Researcher: The target is a gamma-glutamylcyclotransferase AIG2-like domain-containing protein from a Planctomycetaceae bacterium, and the design is a 65-residue minibinder.

Target sequence: MESARALTTAEQLRQDAPMATPDQTCNPRTSPQGVFVYGTLQQGEERAGAWPRSPRSRQQATARGILFDLGPYPAMLPGNDLVGGEFCEITTLDMPATLQVLDHIEGYNQGDANLYERRVIACYLETGKTVSAYTYFLAQSDRTHALDKVAAGSDGIHRWRRGSLCRTTEQ

Starting binder sequence: SLEEIMREIAKGKSYDDADLALKRSFEKGLLSSKQFSRFYRAISEHFSSGGRDPEELFRRLRAAQ

This is the structural model for those sequences.
């Protein structure tokens, strides 16, 4: 089954991106010090308590992508919209265990076809700083439906929030 | 089949295992959003109550379908 005829190019571009690994495209101290979350892992959302260790800090942030509402949860594809979420600071000591848990939740590198793929992305903090963060993009999937894009708010930022999940699960 | 989907979910030894199996079936287009929500609640209730028996989880899923 071909999941998306129009998505093949996006999948190839994502695979061929110059920033294919976390450490190869950045300055020498380049391992991300946090995770960008935009869905159920955010404060106030259903999986906010799933972290194996609480992040050292959380702050509002944006990243470039295209945000979709899958119903019970969101997904992001590469793109140029501003997606709103949280930068969750994770110490170097906590990062391996954190990624192992998040990879499991997101279905990345679990022995089957990936549900989401972990990548490193630029993350824009409210302080004006830009940092690297791990985040999860939707992998190529057997899903054949068009994805419902999350609309931008009045500030031009696309956010998936607790109301979206509640509204979806109440159909 | 829906029974095969429910059996696959019920093999999950933890909340995260069962949730991942549910999400995989949903991403394949095998479940409606309503079915996803009902199974998600069944999984959540089972593990939050301390459930560990795969047959009990399967029965919860079947009752929720």
């Amino acid at each position: 089954m071909e999941s998306a005829r129009a998505l093949t190019t996006a999948e190839q571009l994502r695979q061929d991106a110059p920033m294919a690994t976390p450490d190869q495209t950045c300055n020498p101290r380049t391992s991300p010090q946090g995770v960008f979350v935009y869905g159920t892992l955010q404060q106030g959302e259903e999986r906010a308590g799933a972290w194996p260790r609480s992040p050292r800090s959380r702050q509002q942030a944006t990243a470039r992508g295209i945000l979709f509402d899958l119903g019970p949860y969101p997904a992001m594809l590469p793109g140029n919209d501003l997606v709103g979420g949280e930068f969750c600071e994770i110490t170097t000591l906590d990062m391996p265990a954190t990624l192992q848990v998040l990879d499991h939740i997101e279905g990345y590198n679990q022995g089957d076809a990936n549900l989401y793929e972990r990548r490193v992305i630029a993350c824009y903090l409210e302080t004006g700083k830009t940092v690297s963060a791990y985040t999860y993009f939707l992998a190529q999937s057997d899903r054949t439906h068009a994805l419902d894009k999350v609309a931008a708010g009045s500030d031009g930022i696309h956010r998936w929030r607790r109301g979206s999940l509640c509204r979806t699960t109440e159909q | 089949s829906l029974e095969e989907i429910m059996r696959e979910i019920a093999k999950g030894k933890s909340y995260d295992d069962a949730d991942l199996a549910l999400k995989r079936s949903f991403e394949k287009g095998l479940l409606s959003s309503k079915q996803f929500s009902r199974f998600y609640r069944a999984i959540s209730e089972h593990f939050s109550s301390g459930g560990r028996d795969p047959e009990e989880l399967f029965r919860r899923l079947r009752a929720a379908q």

What is the site like?

Modeller: It consists mostly of target loops, carrying E46 and R47, P72 and Y73, and G107, A113 and L115, along with H104 and I105 on a helix. The binder meets it with its second and third helices. Every structure and binding outcome here is a computed prediction, not a measurement.

Researcher: Call the best design so far the template, with each trial built on it and compared with it. Is binding lost with the binder replacement R41F?

Modeller: Yes, predicted binding declines. R41, on helix 3, has no stable contact with the target, and the variant cannot be placed reliably, so the contacts do not explain the decline. The starting design remains the template.

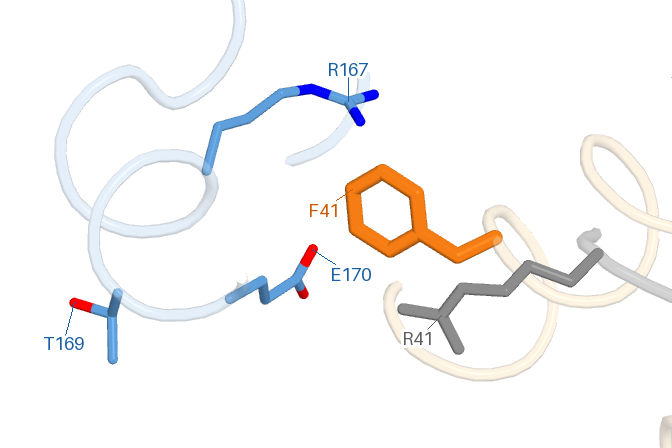
R41F near target R167, T169 and E170, with the old side chain in gray, the new one in orange and target residues in blue. Here and below, any dashes link polar atoms that lie close in one sampled model; a bond that most other predictions lack is treated as absent in the text.

Researcher: Explain what R24Y + S33T does to binding.

Modeller: It impairs predicted binding and is set aside. In the template, R24 on helix 2 hydrogen-bonds to the backbone of target A113, while S33 on helix 3 makes no lasting contact. Tyrosine may be unable to reproduce arginine's bond, but the variant's placement is uncertain and neither replacement is isolated.

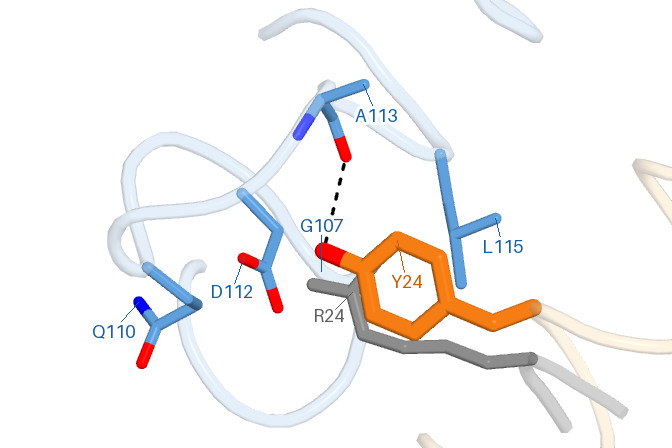
R24Y with target G107, Q110, D112, A113 and L115.

Researcher: Would F26R likely compromise the binder's hold on the target?

Modeller: Yes, the modelled hold weakens, so F26 stays. Its ring, on helix 2, rests against target P72 and Y73. No dependable arrangement emerges with arginine, whose flexible, charged side chain is plausibly a poorer partner for those rings.

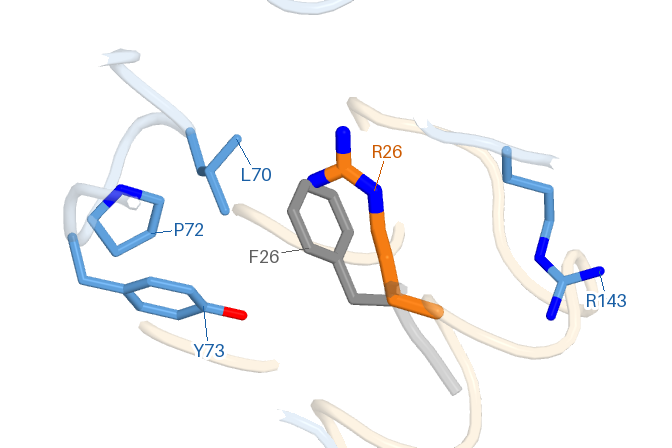
F26R with target L70, P72, Y73 and R143.

Researcher: Should Y40H go into the affinity-maturation round?

Modeller: Yes, it is predicted to boost binding, and it joins the template. Like tyrosine, histidine at this helix 3 position lies against target E46 and hydrogen-bonds to it. Binder Y15 now also bonds to E46. The smaller ring may let the binder settle better around that carboxylate while still offering a donor.

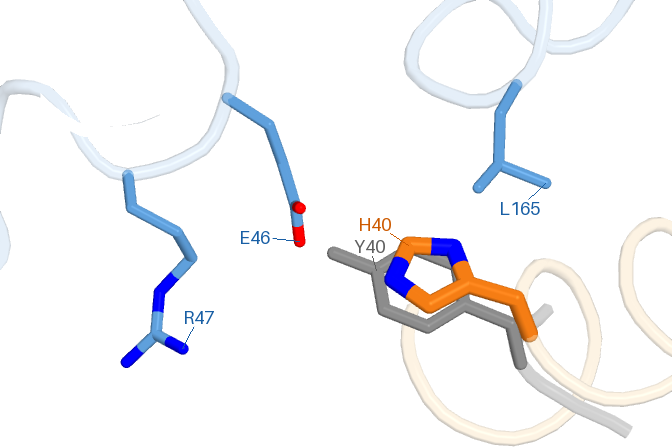
Y40H with target E46, R47 and L165.

Researcher: Is binding lost with D16E + R24Q?

Modeller: Yes, predicted binding declines sharply, and the template stands. On helix 2, E16 still touches target H104 but lacks aspartate's salt bridge to target R47. Q24 trades the bond to the target's A113 backbone for a hydrogen bond to its D112 and packing against its L115. Binder Y15 gains a bond to target R47, and binder L20 moves from target G107 to Q110. The new contacts apparently fail to make up for the old, though either replacement could be responsible.

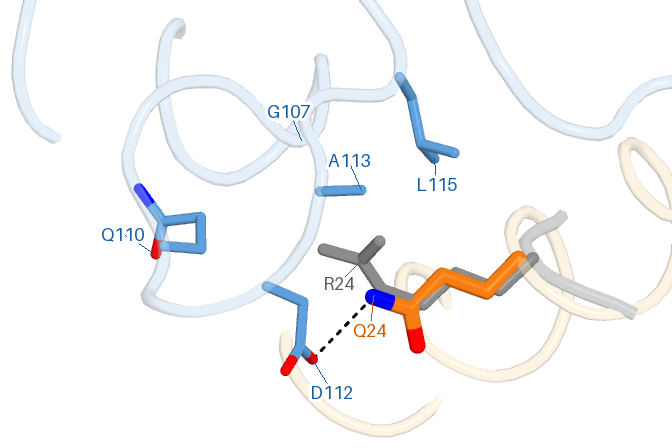
R24Q with target G107, Q110, D112, A113 and L115.

Researcher: Explain what L20F does to binding.

Modeller: It greatly impairs predicted binding, so leucine stays. L20, on helix 2, lies against target G107, where the absence of a side chain allows a close approach to the backbone. A rigid phenyl ring may be too bulky there, although the variant gives no trustworthy complex to confirm that.

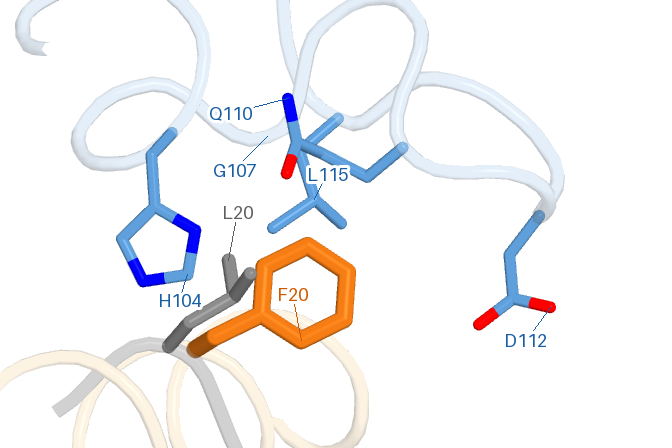
L20F with target H104, G107, Q110, D112 and L115.

Researcher: Would F26I + R41F likely compromise the hold?

Modeller: Yes, the predicted hold is far weaker, and neither is kept. I26 touches target L70 in place of P72 and Y73, while position 41 still has no steady partner. The binder shifts, bringing its H40 against target P72, and its E27 loses a hydrogen bond to target Y73, packing with target L115 and a salt bridge to target R143. Losing the ring may unseat helix 2, but R41F is also unfavorable alone.

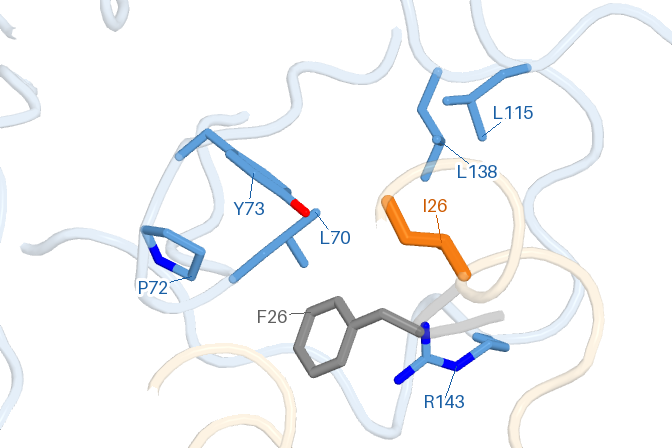
F26I with target L70, P72, Y73, L115, L138 and R143.

Researcher: Should L20F + H40D go into affinity maturation?

Modeller: No, the pair is predicted to undermine binding severely. The template's L20 meets target G107 and its H40 bonds to target E46, whereas the variant has no reliable placement. Aspartate could repel E46, but L20F already does great harm alone, so the share of H40D is unknown.

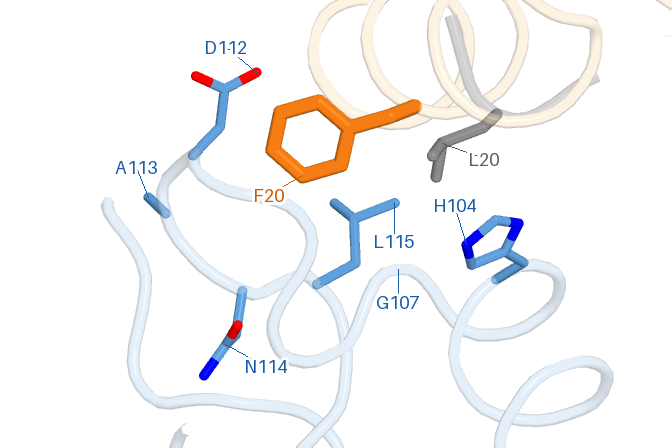
L20F with target H104, G107, D112, A113, N114 and L115.

Researcher: Is binding lost with Y15F + S37E?

Modeller: No, predicted binding improves, and both enter the template. Without the hydroxyl, F15 on helix 2 gives up the hydrogen bond to target E46 but still lies against target R47. On helix 3, where serine has no regular partner, E37 forms a salt bridge with target R162. That charge pair may drive the gain, though the trial does not separate the replacements.

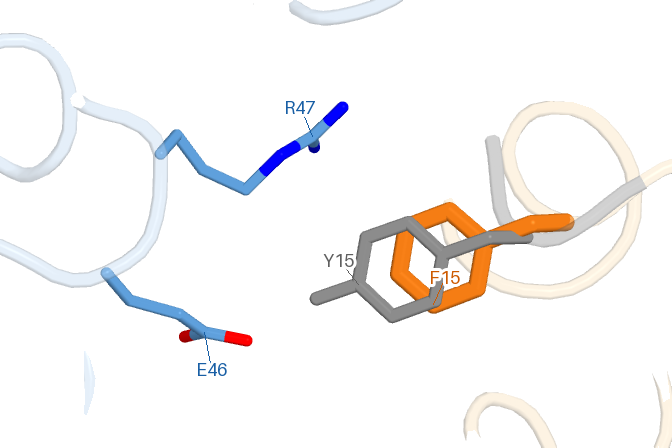
Y15F with target E46 and R47.

Researcher: Explain what K23W + R24I does to binding.

Modeller: It strongly impairs predicted binding and is dropped. Although K23 on helix 2 sits near the like charge of target R47, it lies along target Y73 and L115 and bonds to the target's I105 backbone. R24 bonds to the target's A113 backbone. The variant's position is unresolved, but bulky tryptophan and branched isoleucine probably substitute poorly for slender chains with polar tips.

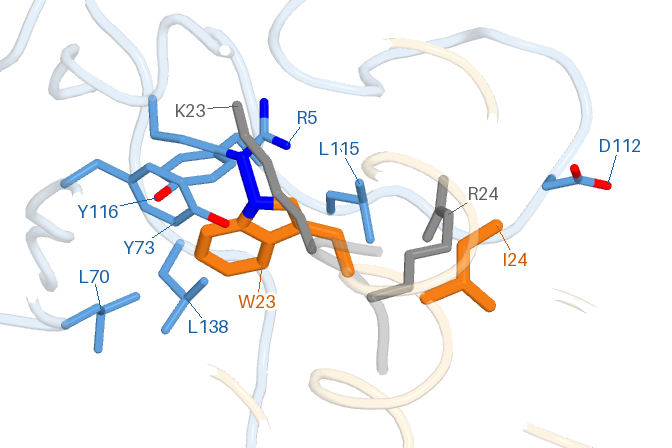
K23W + R24I with target residues including L70, Y73, D112, L115 and Y116.

Researcher: Would D19S + F36M likely compromise the hold?

Modeller: Unlikely. The hold is predicted to tighten, and this becomes the template. S19, on helix 2, gives up aspartate's salt bridge to target R47 and finds no steady partner. M36, on helix 3, keeps phenylalanine's contacts with target P72 and Y73 and also reaches target L70.

Elsewhere, binder F15, D16 and E27 gain packing against target E46, I105 and L138, respectively. Binder D16 leaves target H104, binder F26 leaves target P72, and binder K23 loses its backbone bond. Flexible methionine may fit the nonpolar patch better, but neither replacement can be credited alone.

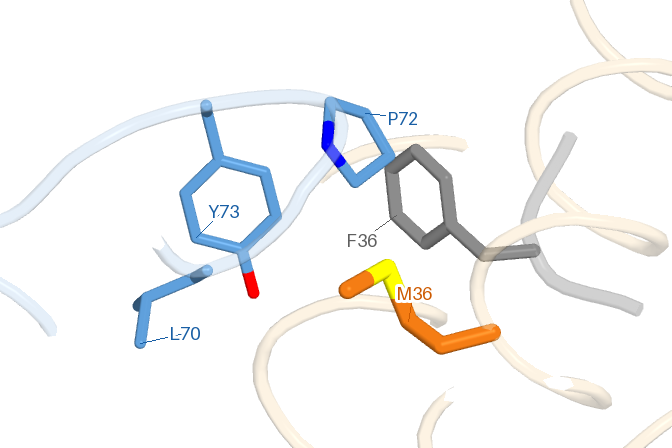
F36M with target L70, P72 and Y73.

Researcher: Should E27V + H40E go into the affinity-maturation round?

Modeller: No, it is expected to undermine binding badly. V27, on helix 2, still touches target L115 but loses glutamate's contact with target L138 and its bridge to target R143. E40 lies against target P72 and Y73 and pairs with target R162, yet puts a negative charge beside target E46, where histidine offers a hydrogen bond.

Among other adjustments, binder S19 bonds to target Y73 and binder K23 regains its backbone bond, while binder F15, D16 and E37 each lose some packing. The lost bridge and the repulsion are both plausible causes.

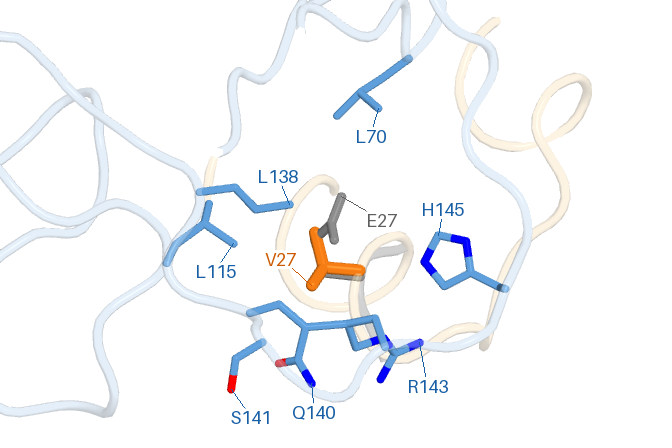
E27V with target residues including L115, L138, S141, R143 and H145.

Researcher: Is binding lost with D17F + K28R?

Modeller: Yes, computed binding declines, leaving the template unchanged. Both sit on helix 2. F17 rests against target H104 instead of hydrogen-bonding to it, and position 28 goes from grazing target T144 to grazing target R143. The backbone of binder F26 gains a bond to R143, but binder E27 loses its bridge to that arginine and its contact with target L138. Either polar loss could matter.

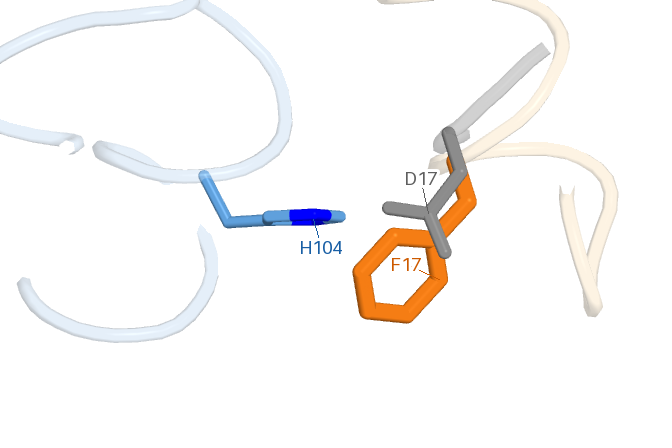
D17F with target H104.

Researcher: Explain what D16E + K23S does to binding.

Modeller: It impairs modelled binding by a wide margin and is not kept. In the template, D16 pairs with target R47 and touches target I105, while K23 runs along target Y73 and L115. Serine is probably too short to supply that packing, but with no credible complex for the variant, its effect cannot be told apart from that of D16E.

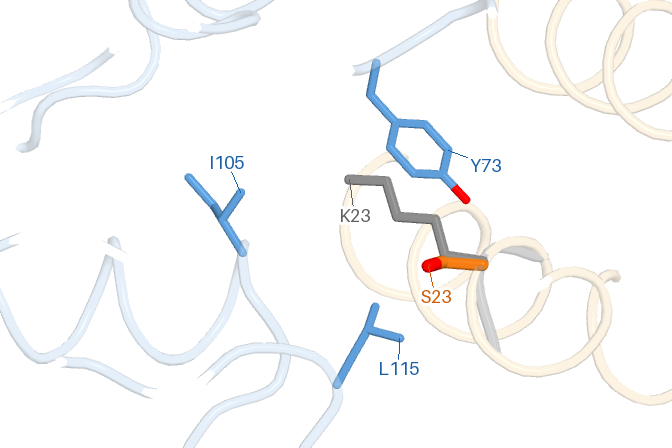
K23S with target Y73, I105 and L115, the variant laid onto the template's pose.

Researcher: Would D17G + E27R likely compromise the hold?

Modeller: Yes, the predicted hold loosens, so the template stays. G17 only brushes target H104, losing the hydrogen bond. R27 keeps contact with target L115 but loses target L138 and the bridge to target R143. Binder R24 gains a salt bridge with target D112 and packing against it and L115, while binder F26 leaves target L70. Charge reversal near R143 and glycine in a helix may both be costly, perhaps cushioned by the new bridge.

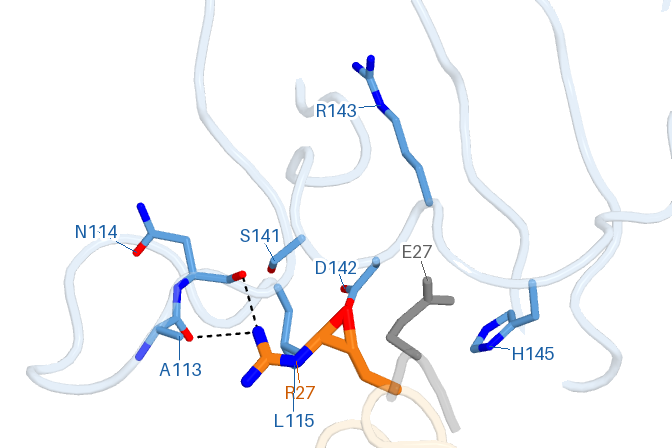
E27R with target residues including L115, S141, D142, R143 and H145.

Researcher: Should D16E + D17T go into affinity maturation?

Modeller: No, predicted binding falls steeply. E16 keeps the salt bridge to target R47 this time, but leans on that arginine instead of target I105. T17 scarcely reaches target H104, losing aspartate's hydrogen bond, and binder F26 loses contact with target H145. Keeping the bridge is apparently not enough, and the fit of the neighboring aspartates may matter too.

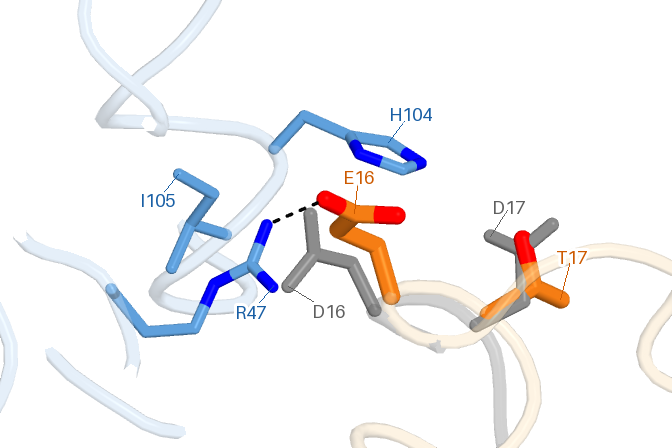
D16E + D17T with target R47, H104 and I105.

Researcher: Is binding lost with F26S + E37V?

Modeller: Yes, predicted binding drops greatly, and neither is adopted. In this template F26 lies against target L70 and H145, and E37 against target G71 and P72. The variant cannot be positioned with confidence. Serine would remove most of the ring's packing surface, and valine is shorter than glutamate and less suited to a helix, so both could contribute.

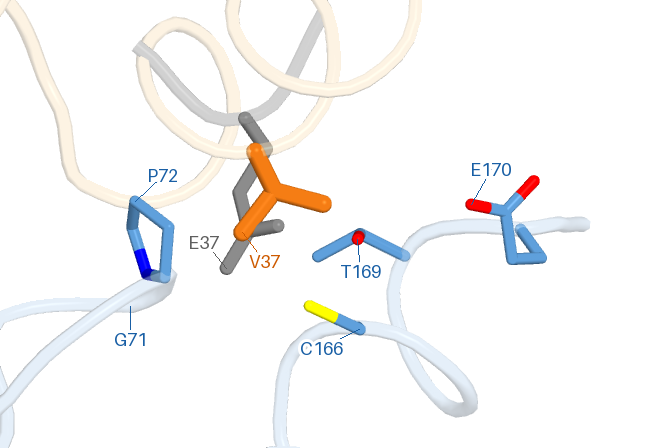
E37V with target G71, P72, C166, T169 and E170.

Researcher: Which design comes out best overall?

Modeller: The one carrying Y15F + D19S + F36M + S37E + Y40H. It is predicted to bind far better than the start, with a confidently modelled interface.

Final binder sequence: SLEEIMREIAKGKSFDDASLALKRSFEKGLLSSKQMERFHRAISEHFSSGGRDPEELFRRLRAAQ

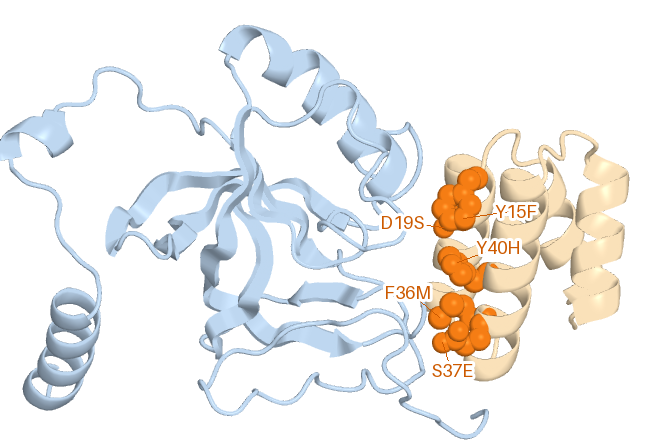
The whole final complex, with the target in pale blue, the binder in pale orange and side chains that differ from the start as orange spheres.

Researcher: What does this target want from a binder?

Modeller: On helix 2, the predictions favor a ring at 15 against target E46 and R47, aspartate at 16 pairing with target R47, and aspartate at 17 bonding to target H104. They favor leucine at 20 against target G107 and L115, lysine's long chain at 23 along target Y73 and L115, and arginine at 24 reaching the target's A113 backbone. Phenylalanine at 26 covers target L70 and H145, and glutamate at 27 lies across target L115 and L138 to pair with target R143.

On helix 3, they favor flexible, nonpolar methionine at 36 against target L70, P72 and Y73, glutamate at 37 beside target G71 and P72, and histidine at 40, which joins binder S44 in hydrogen-bonding to target E46. The binder's hydroxyl at 15 and charge at 19 appear dispensable.

The clearest things to avoid are phenylalanine at 20 or 41 and arginine at 26, each unfavorable alone. With less certainty, because they come from paired replacements, the predictions also discourage lengthening D16, removing the acids at 17 or 27, replacing K23 or R24, shrinking F26, and placing an acid at 40 beside the target's E46.